Client: The target is a CBS domain-containing protein from Gammaproteobacteria.

Target sequence: MKQFSLYDADRVDQLVRPAYFEQLSGDSSAMVVFTDFRVYEPLVIDGTTTAIETENMMKRSHVRLKLVIDSQGSFQGVIALDDLSNSEVIKKVAEGYNREELQVADMMRKRQDLKVFDFHELETMTVSDVLEVLRQYGHQHCLVVEREHHQIRGVISASDIARKLKMDISIQRPPKFAELYLSSLHR

Starting minibinder: DDDEEIKRIIREMIRFLESMLRKYKRKLRKIINKNGYDMSIDEIMEALKLRDYISFLEDAIEFLELFL

Modelled complex:
């Protein structure tokens, strides 16, 4: 029987990270920043969940968007953390709602009020194109639909673009081929 | 000689590009460090543009160094 051991970590202080051979740019394909629901499980919530509970869950898990479903699993709308802000809750209370009884369905952006990307058009867009559309739309997230199949294929998020950009800036890139080649010739 | 004068000019060009590179890197770092991942869309667009300028300057400096 093989014997295996653990070792002290006190002299191990460097993290290995994925190699990034191509940096994110405005000219990059939008598909690089697309969250594909065939690959990543969509984050969902039942519309009867209270607004207070939902805000707490999303803050604790660092989630900024959830897809709202009914008891049959049917898509009803989207809920962003901004939709649960104190200012949005105050508006609902002023309409006569009890703050503790507000539900996600009361606060959500309803399906009929949403604008979405077409998946096939997205395949031809750049990151710059997406950012301009989101800026004009006025929201940090937008769903991506395959209209011919009536399917929600995924989501585009400005916060995901920001996160990827920040990772690229802070990660040391591999040396360029020209630098390695010149180094060997000049030595 | 002429080769050393050309190299002197190239070094001065590189110093100028490096000065601009430091300026753009400073500006980019300010935007990125402001609120972590809570950048506005306008800030994301500016950061992408600055990163492109930085990459261009780095490539230009690398190219000029071939002639030293």
């Amino acid at each position: 029987m093989k014997q295996f051991s653990l070792y002290d970590a006190d002299r191990v202080d460097q993290l290995v990270r994925p190699a990034y051979f191509e940096q994110l740019s405005g000219d990059s394909s939008a598909m690089v920043v697309f969250t594909d629901f065939r690959v990543y499980e969509p984050l969902v919530i039942d519309g009867t969940t209270t607004a207070i509970e939902t805000e707490n869950m999303m803050k604790r898990s660092h989630v900024r968007l959830k897809l709202v479903i009914d008891s049959q699993g049917s898509f009803q709308g989207v809920i962003a953390l901004d939709d649960l802000s104190n200012s949005e809750v105050i508006k609902k209370v002023a309409e006569g709602y009890n703050r503790e009884e507000l539900q996600v369905a009361d606060m959500m952006r309803k399906r009929q009020d949403l604008k979405v990307f077409d998946f096939h058009e997205l395949e031809t867009m750049t990151v710059s194109d997406v950012l301009e559309v989101l800026r004009q739309y006025g929201h940090q997230h937008c769903l991506v639909v395959e209209r011919e199949h009536h399917q929600i294929r995924g989501v585009i998020s400005a916060s995901d673009i920001a996160r990827k950009l920040k990772m690229d800036i802070s990660i040391q890139r591999p040396p360029k081929f020209a630098e390695l080649y010149l180094s060997s010739l000049h030595r | 000689d002429d080769d050393e004068e050309i190299k002197r000019i190239i070094r001065e060009m590189i110093r100028f590009l490096e000065s601009m590179l430091r300026k753009y890197k400073r500006k980019l770092r300010k935007i990125i460090n402001k609120n972590g991942y809570d950048m506005s869309i306008d800030e994301i667009m500016e950061a992408l543009k600055l990163r492109d300028y930085i990459s261009f300057l780095e490539d230009a400096i690398e190219f000029l160094e071939l002639f030293l």

Consultant: All structures and outcomes here are computed, with each verdict coming from a predicted interface rather than a measurement.

Client: What does M45I+A47L+E62A do in the binder's second helix?

Consultant: The prediction is essentially unchanged. Ile45 touches the target's Leu131 as methionine did, and Leu47 reaches target Leu165 and Ile169, where alanine only grazed Leu165. Ala62 removes a negative charge near target Glu179 and meets Pro175. Binder Leu48, however, loses target Leu24. The starting design remains the current lead.

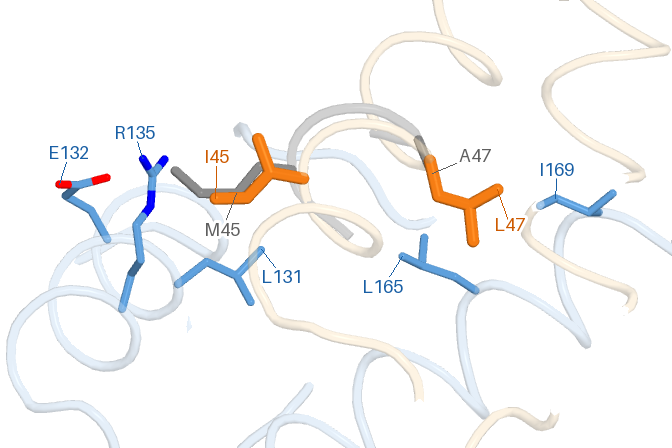
M45I and A47L are shown near target Leu131, Leu165 and Ile169, with old side chains gray, new ones orange and target residues blue. The close-ups each come from a single predicted structure, whose polar contacts are dashed; the text follows the consensus of the predictions, so the two can differ.

Client: And I6R+A47G+R51L, spanning both helices?

Consultant: That is a predicted gain, and all three mutations enter the current lead. Leu51 keeps arginine's contact with target Gln23 and adds Leu165 and Ile169, a greasy surface that plausibly suits leucine. Position 6 has no consistent target contact before or after, and 47 still only brushes Leu165. Binder Ser55 also gains a hydrogen bond to Gln23, and Phe56 meets target Phe177. R51L is the likeliest contributor, but no variant isolates it.

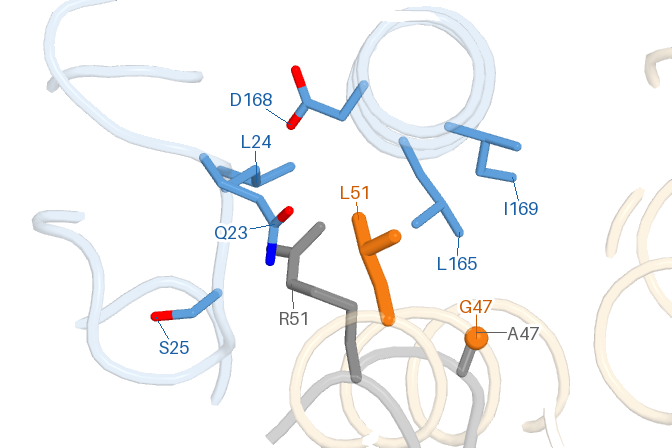
R51L and A47G are shown with target Gln23, Leu165, Asp168 and Ile169.

Client: How about M39L+Y53K+A60M, in the connecting loop and second helix?

Consultant: It ranks worse than the current lead and is dropped. Met39 lies against the target's Ala162, Leu165 and Lys166, while the shorter, branched leucine misses Leu165. Position 53 stays clear of the target, and 60 touches target Phe177 either way. Reduced reach at 39 may matter, though any of the mutations could be responsible.

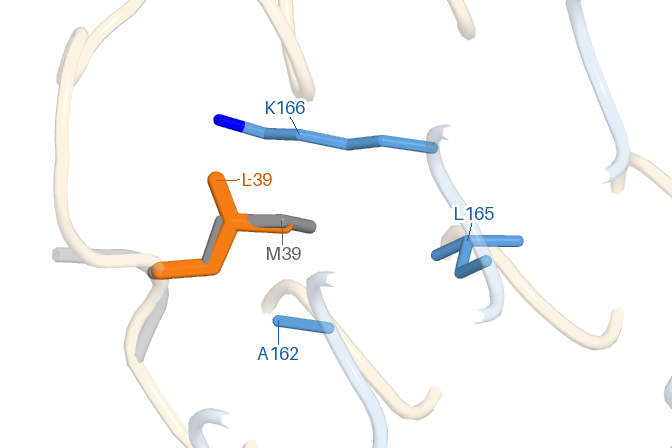
M39L is shown with target Ala162, Leu165 and Lys166.

Client: What happens with S55D alone, in the second helix?

Consultant: The modelled interaction gets weaker, so serine stays. Both residues hydrogen-bond to the target's Gln23, so the contacts don't explain the loss. Perhaps a charged carboxylate costs more to shield from water than a small, neutral hydroxyl.

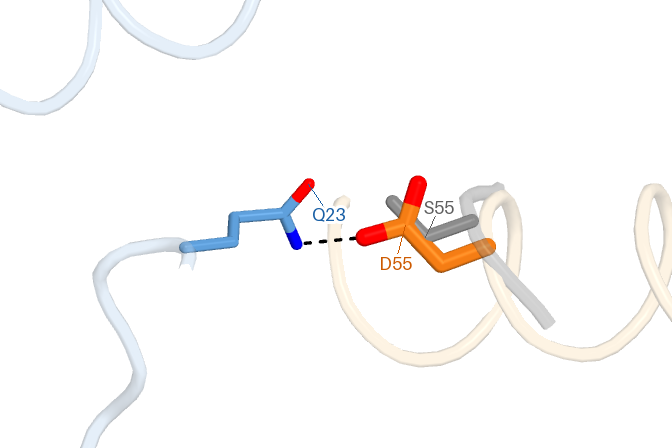
S55D is shown beside target Gln23.

Client: Does reversing a charge with E62R matter?

Consultant: The variant ranks level with the current lead and isn't adopted. Arginine rests against target Pro175 just as glutamate does, and binder Met39 picks up a backbone hydrogen bond to target Gln140. Charge at 62 seems to matter little.

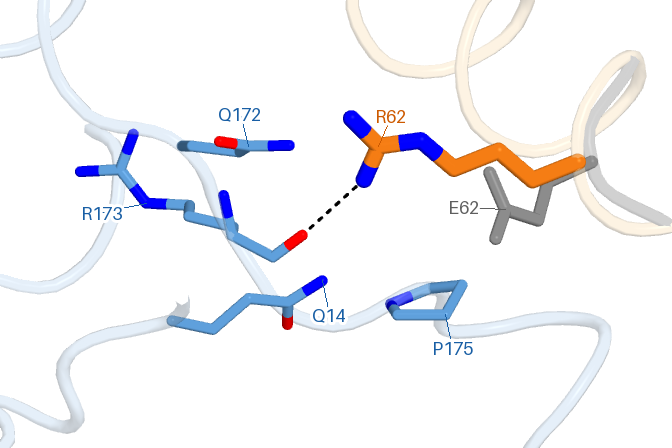
E62R is shown with target Gln14, Gln172, Arg173 and Pro175.

Client: What about L48I+E62D+F63L, all in the second helix?

Consultant: Again the prediction holds steady, and the current lead stands. Each replacement keeps its predecessor's target partners: Leu24 and Ser25 for Ile48, Pro175 for Asp62, and Phe177 and Tyr181 for Leu63. At least in this combination, leucine appears able to cover the aromatic patch that phenylalanine does.

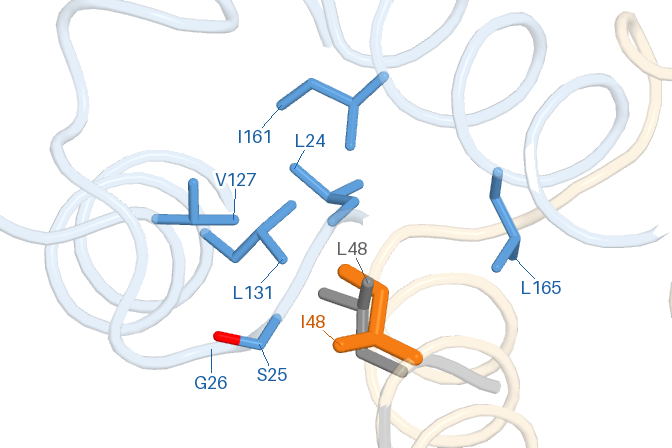
L48I is shown among target Leu24, Ser25, Ile161 and Leu165.

Client: How does A60L fare on that helix?

Consultant: It is computed to be unfavorable, and alanine stays. Ala60 sits against the target's Phe177, yet the larger leucine only skims it. Farther away, binder Asp38 loses its salt bridge to target Arg64 and Met39 loses target Lys166, although binder residues 32 and 34 gain backbone hydrogen bonds to that lysine. The extra bulk may shift how the whole binder sits.

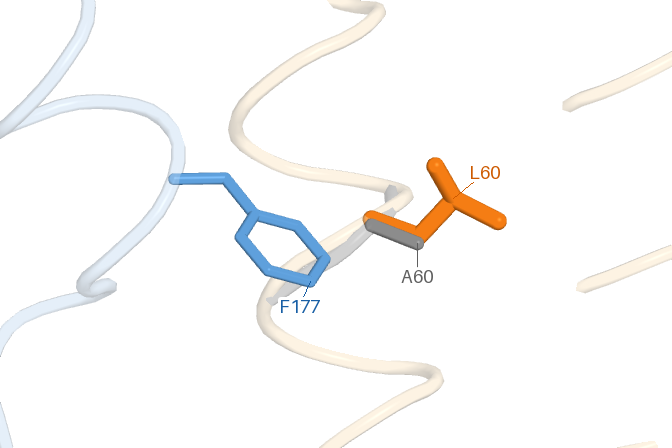
A60L is shown next to target Phe177.

Client: And F63V, a helical turn further along?

Consultant: It comes out behind in the prediction and is set aside. Phe63 spans the target's Phe177 and Tyr181, but valine reaches only Phe177. Binder Leu51 also loses target Ile169, and Asp59 loses Pro175. Since leucine kept both aromatic partners, reach probably matters more here than having a ring.

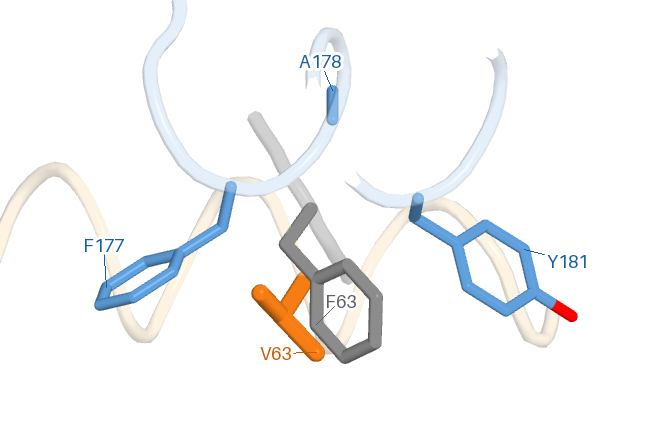
F63V is shown with target Phe177, Ala178 and Tyr181.

Client: What does I32L do near the end of the first helix?

Consultant: It gives a predicted loss and isn't kept. Leucine retains isoleucine's contacts with target Lys166 and Ile169 and adds Leu165. But binder Met39 loses Lys166, Leu51 loses Ile169, and Asp59 loses target Pro175. The differently branched side chain may gain its new contact at the expense of the fit elsewhere.

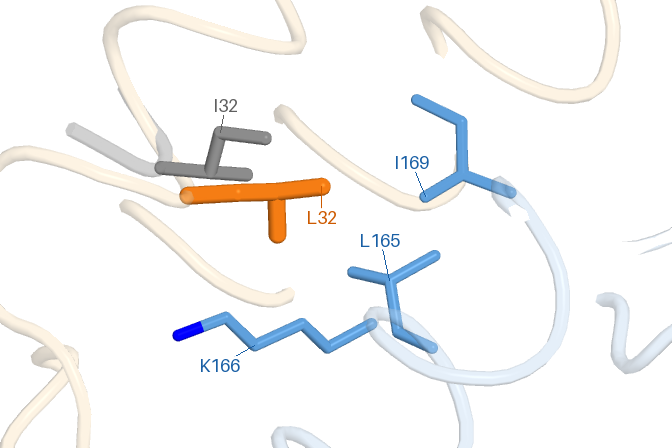
I32L is shown with target Leu165, Lys166 and Ile169.

Client: What if the second helix takes L48W?

Consultant: The variant ranks far worse and is discarded. Leu48 nestles against the target's Leu24 and Ser25, whereas with tryptophan the binder has no reliable placement, so new contacts can't be read. Isoleucine was tolerated in combination, which suggests room for a medium aliphatic side chain but not a bulky double ring.

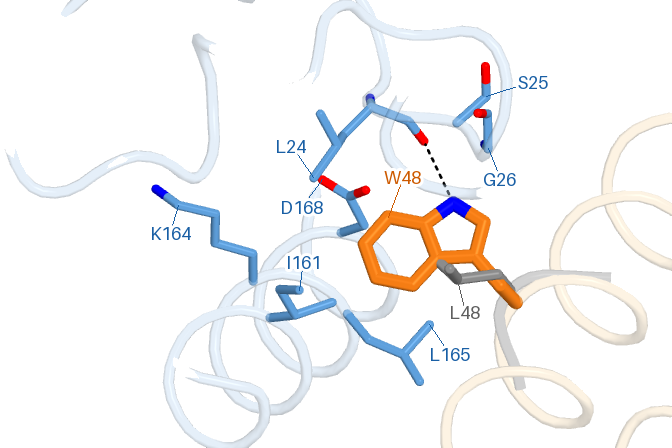
L48W is shown with target Leu24, Ser25, Ile161 and Leu165.

Client: Back in the first helix, what about I32D?

Consultant: The modelled interaction gets stronger, and Asp32 joins the current lead. Isoleucine simply leaned on the target's Lys166 and Ile169. Aspartate keeps the Ile169 contact and forms both a salt bridge and a backbone hydrogen bond with Lys166. Pairing with the lysine's positive charge appears to be worth more than the hydrophobic surface offered by isoleucine or leucine.

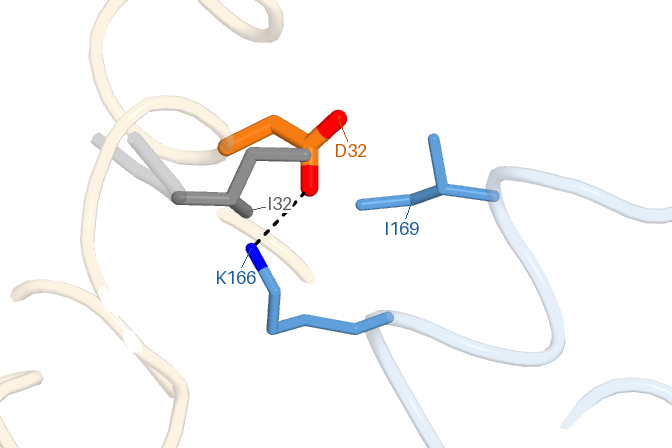
I32D is shown with target Lys166 and Ile169.

Client: How does L66I do near the binder's C-terminus?

Consultant: It is computed to be neutral, so leucine stays. Both isomers contact the target's Ala178, Tyr181 and Leu182, a hydrophobic patch that seems to accept either shape. Binder Asp59 loses a hydrogen bond to the backbone of target Phe177, at no evident cost.

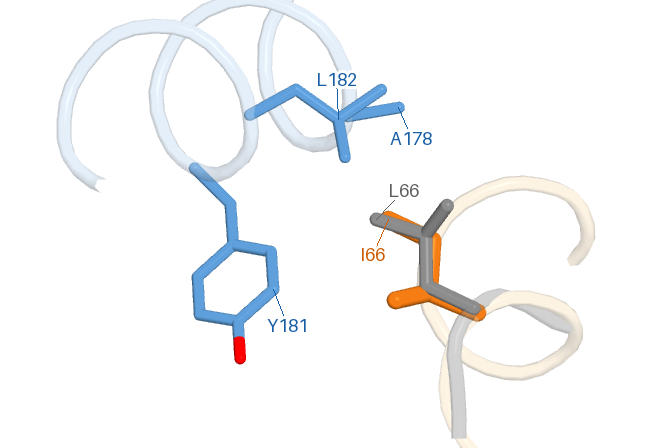
L66I is shown with target Ala178, Tyr181 and Leu182.

Client: And D32T+Y37E+F67L, across both helices and the loop?

Consultant: The combination is a predicted loss and isn't carried forward. Thr32 keeps the backbone hydrogen bond to target Lys166 and the Ile169 contact, but cannot form the salt bridge. Glu37 contacts target Arg64, which tyrosine only grazed, and pairs with Arg163. Leu67 loses phenylalanine's contact with target Tyr181, and binder Leu66 slips off it too. These losses may outweigh the new charge pair, but their shares can't be separated.

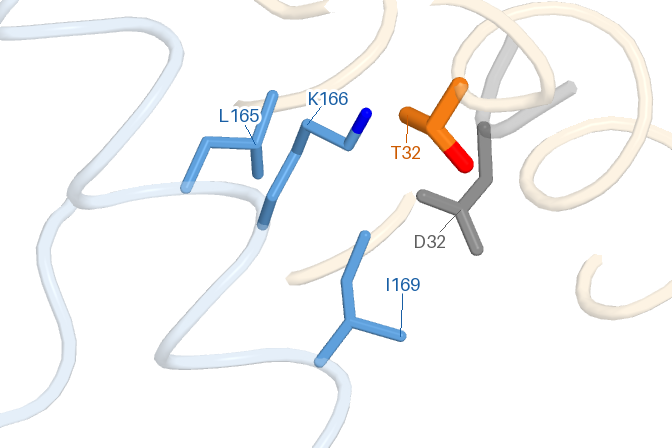
D32T is shown with target Leu165, Lys166 and Ile169.

Client: What does L28A do in the first helix?

Consultant: It is computed to be strongly unfavorable, so Leu28 is retained. Leucine presses against the target's Ile169, which alanine can hardly reach. On the other helix, binder Phe56 loses target Phe177, and Asp59 loses Lys176 and its hydrogen bond to the Phe177 backbone. Leu28 may therefore brace the binder's position as well as cover Ile169.

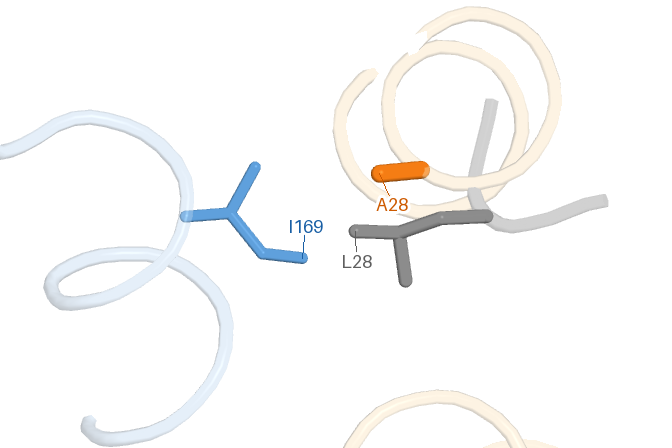
L28A is shown beside target Ile169.

Client: How about G36A in the loop?

Consultant: This one comes out ahead in the prediction and becomes the current lead. Glycine has no lasting target contact, while alanine fits against the target's Ala162 and Arg163. Its methyl group probably fills a small gap, and it may also make the loop less flexible.

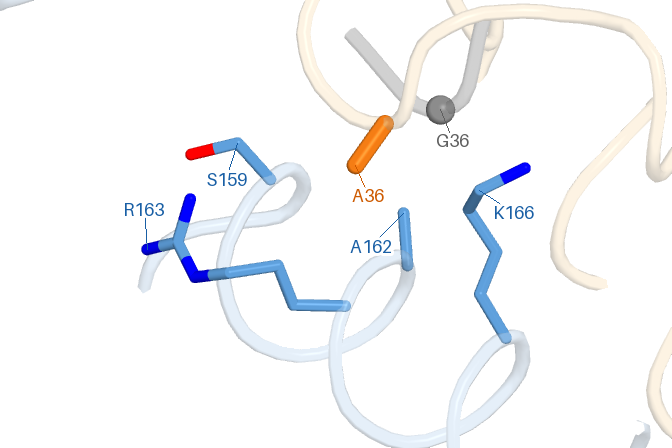
G36A is shown with target Ser159, Ala162, Arg163 and Lys166.

Client: And I41V, at the start of the second helix?

Consultant: There is no appreciable predicted change, and isoleucine stays. Ile41 touches the target's Leu131, Leu134, Arg135 and Gln140, while the shorter valine keeps just Leu131 and Arg135. The contacts made by that extra carbon apparently contribute little.

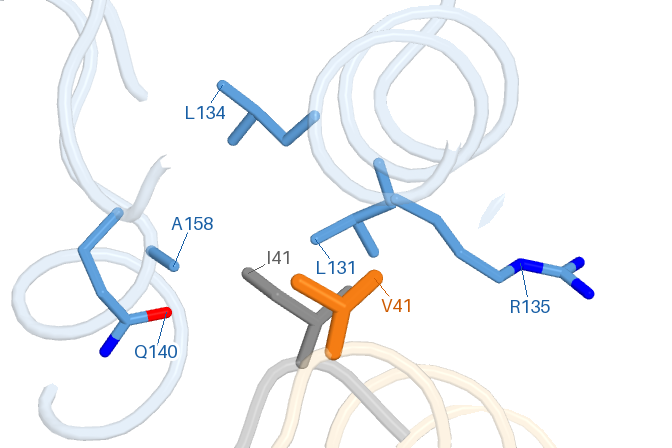
I41V is shown with target Leu131, Leu134, Arg135 and Gln140.

Client: What is the outcome of L28F+Y37L+F63I, in both helices and the loop?

Consultant: It is a large predicted loss, and the current lead stands. In that lead, Leu28 meets target Ile169, and Phe63 meets Phe177 and Tyr181. Tyr37 now lies against target His62, Arg64, Ser159 and Arg163, hydrogen-bonding to Arg163 as a leucine side chain cannot. The variant has no dependable modelled arrangement, so crowding at 28, lost polarity at 37 and altered branching at 63 remain only possibilities.

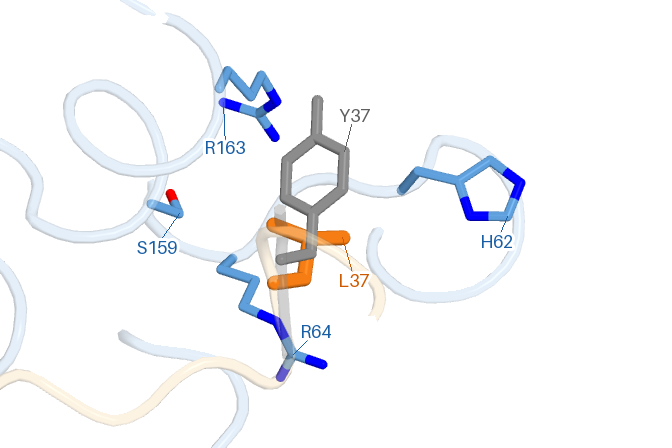
Y37L is shown with target His62, Arg64, Ser159 and Arg163.

Client: And M39L+L51I+A60M, in the loop and second helix?

Consultant: The modelled interaction gets much weaker, and none of these is kept. Met39 contacts target Ala162 and Lys166 and makes a backbone hydrogen bond to Gln140; leucine loses the bond and only brushes the others. Ile51 keeps leucine's target partners, Gln23, Leu165, Asp168 and Ile169, and position 60 just grazes Phe177 either way. M39L and A60M appeared together in an earlier losing variant, which casts suspicion on them without isolating either.

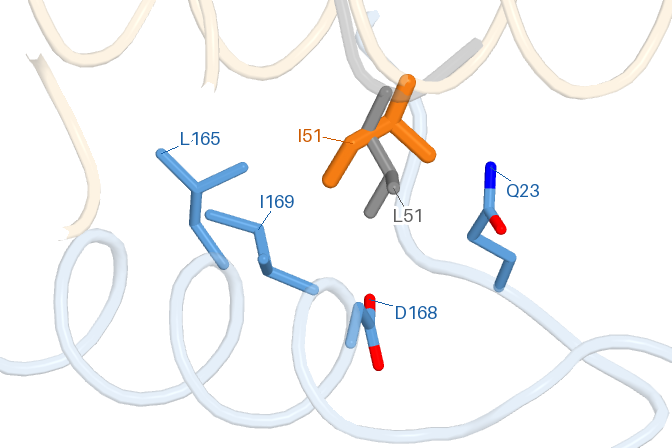
L51I is shown with target Gln23, Leu165, Asp168 and Ile169.

Client: Which design is best overall?

Consultant: The one carrying I6R+I32D+G36A+A47G+R51L. It ranks far better than the start, with a confidently predicted interface.

Final sequence: DDDEERKRIIREMIRFLESMLRKYKRKLRKIDNKNAYDMSIDEIMEGLKLLDYISFLEDAIEFLELFL

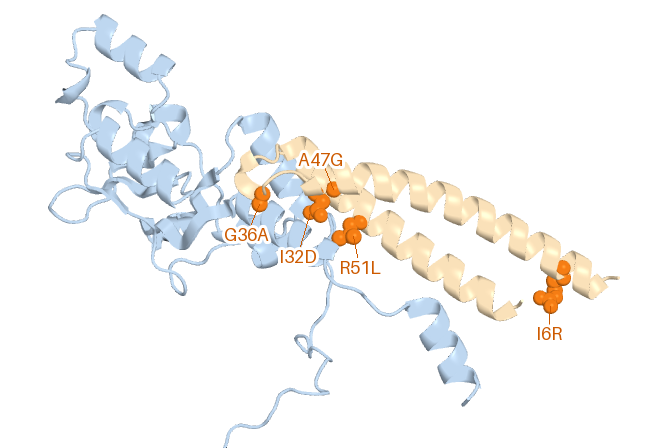
The final complex is shown with the target pale blue, the binder pale orange and side chains that differ from the start as orange spheres.

Client: So what does this target want from a binder?

Consultant: The predictions favor medium aliphatic side chains around the target's Leu165 and Ile169, supplied by binder Leu28, Leu48 and Leu51. Ile41, Ile44 and Met45 extend that surface over target Leu131. The target's Phe177 and Tyr181 suit hydrophobic residues with enough reach, such as binder Phe63, supported by Phe56, Leu66 and Phe67.

Near the loop, the predictions favor aspartate at binder position 32 to pair with target Lys166, and alanine at 36 against Ala162 and Arg163. The best design also keeps Tyr37, Met39 and the salt bridges from Asp38 and Asp42 to target Arg64 and Arg135, though none was changed alone. Neutral Ser55 suits target Gln23, while binder positions 41, 62 and 66 tolerate the substitutions tried.

The predictions disfavor shrinking Leu28 to alanine or Phe63 to valine, putting tryptophan at 48, enlarging Ala60, and placing aspartate at 55 or leucine at 32. An added contact seems to help only when the rest of the interface stays in place.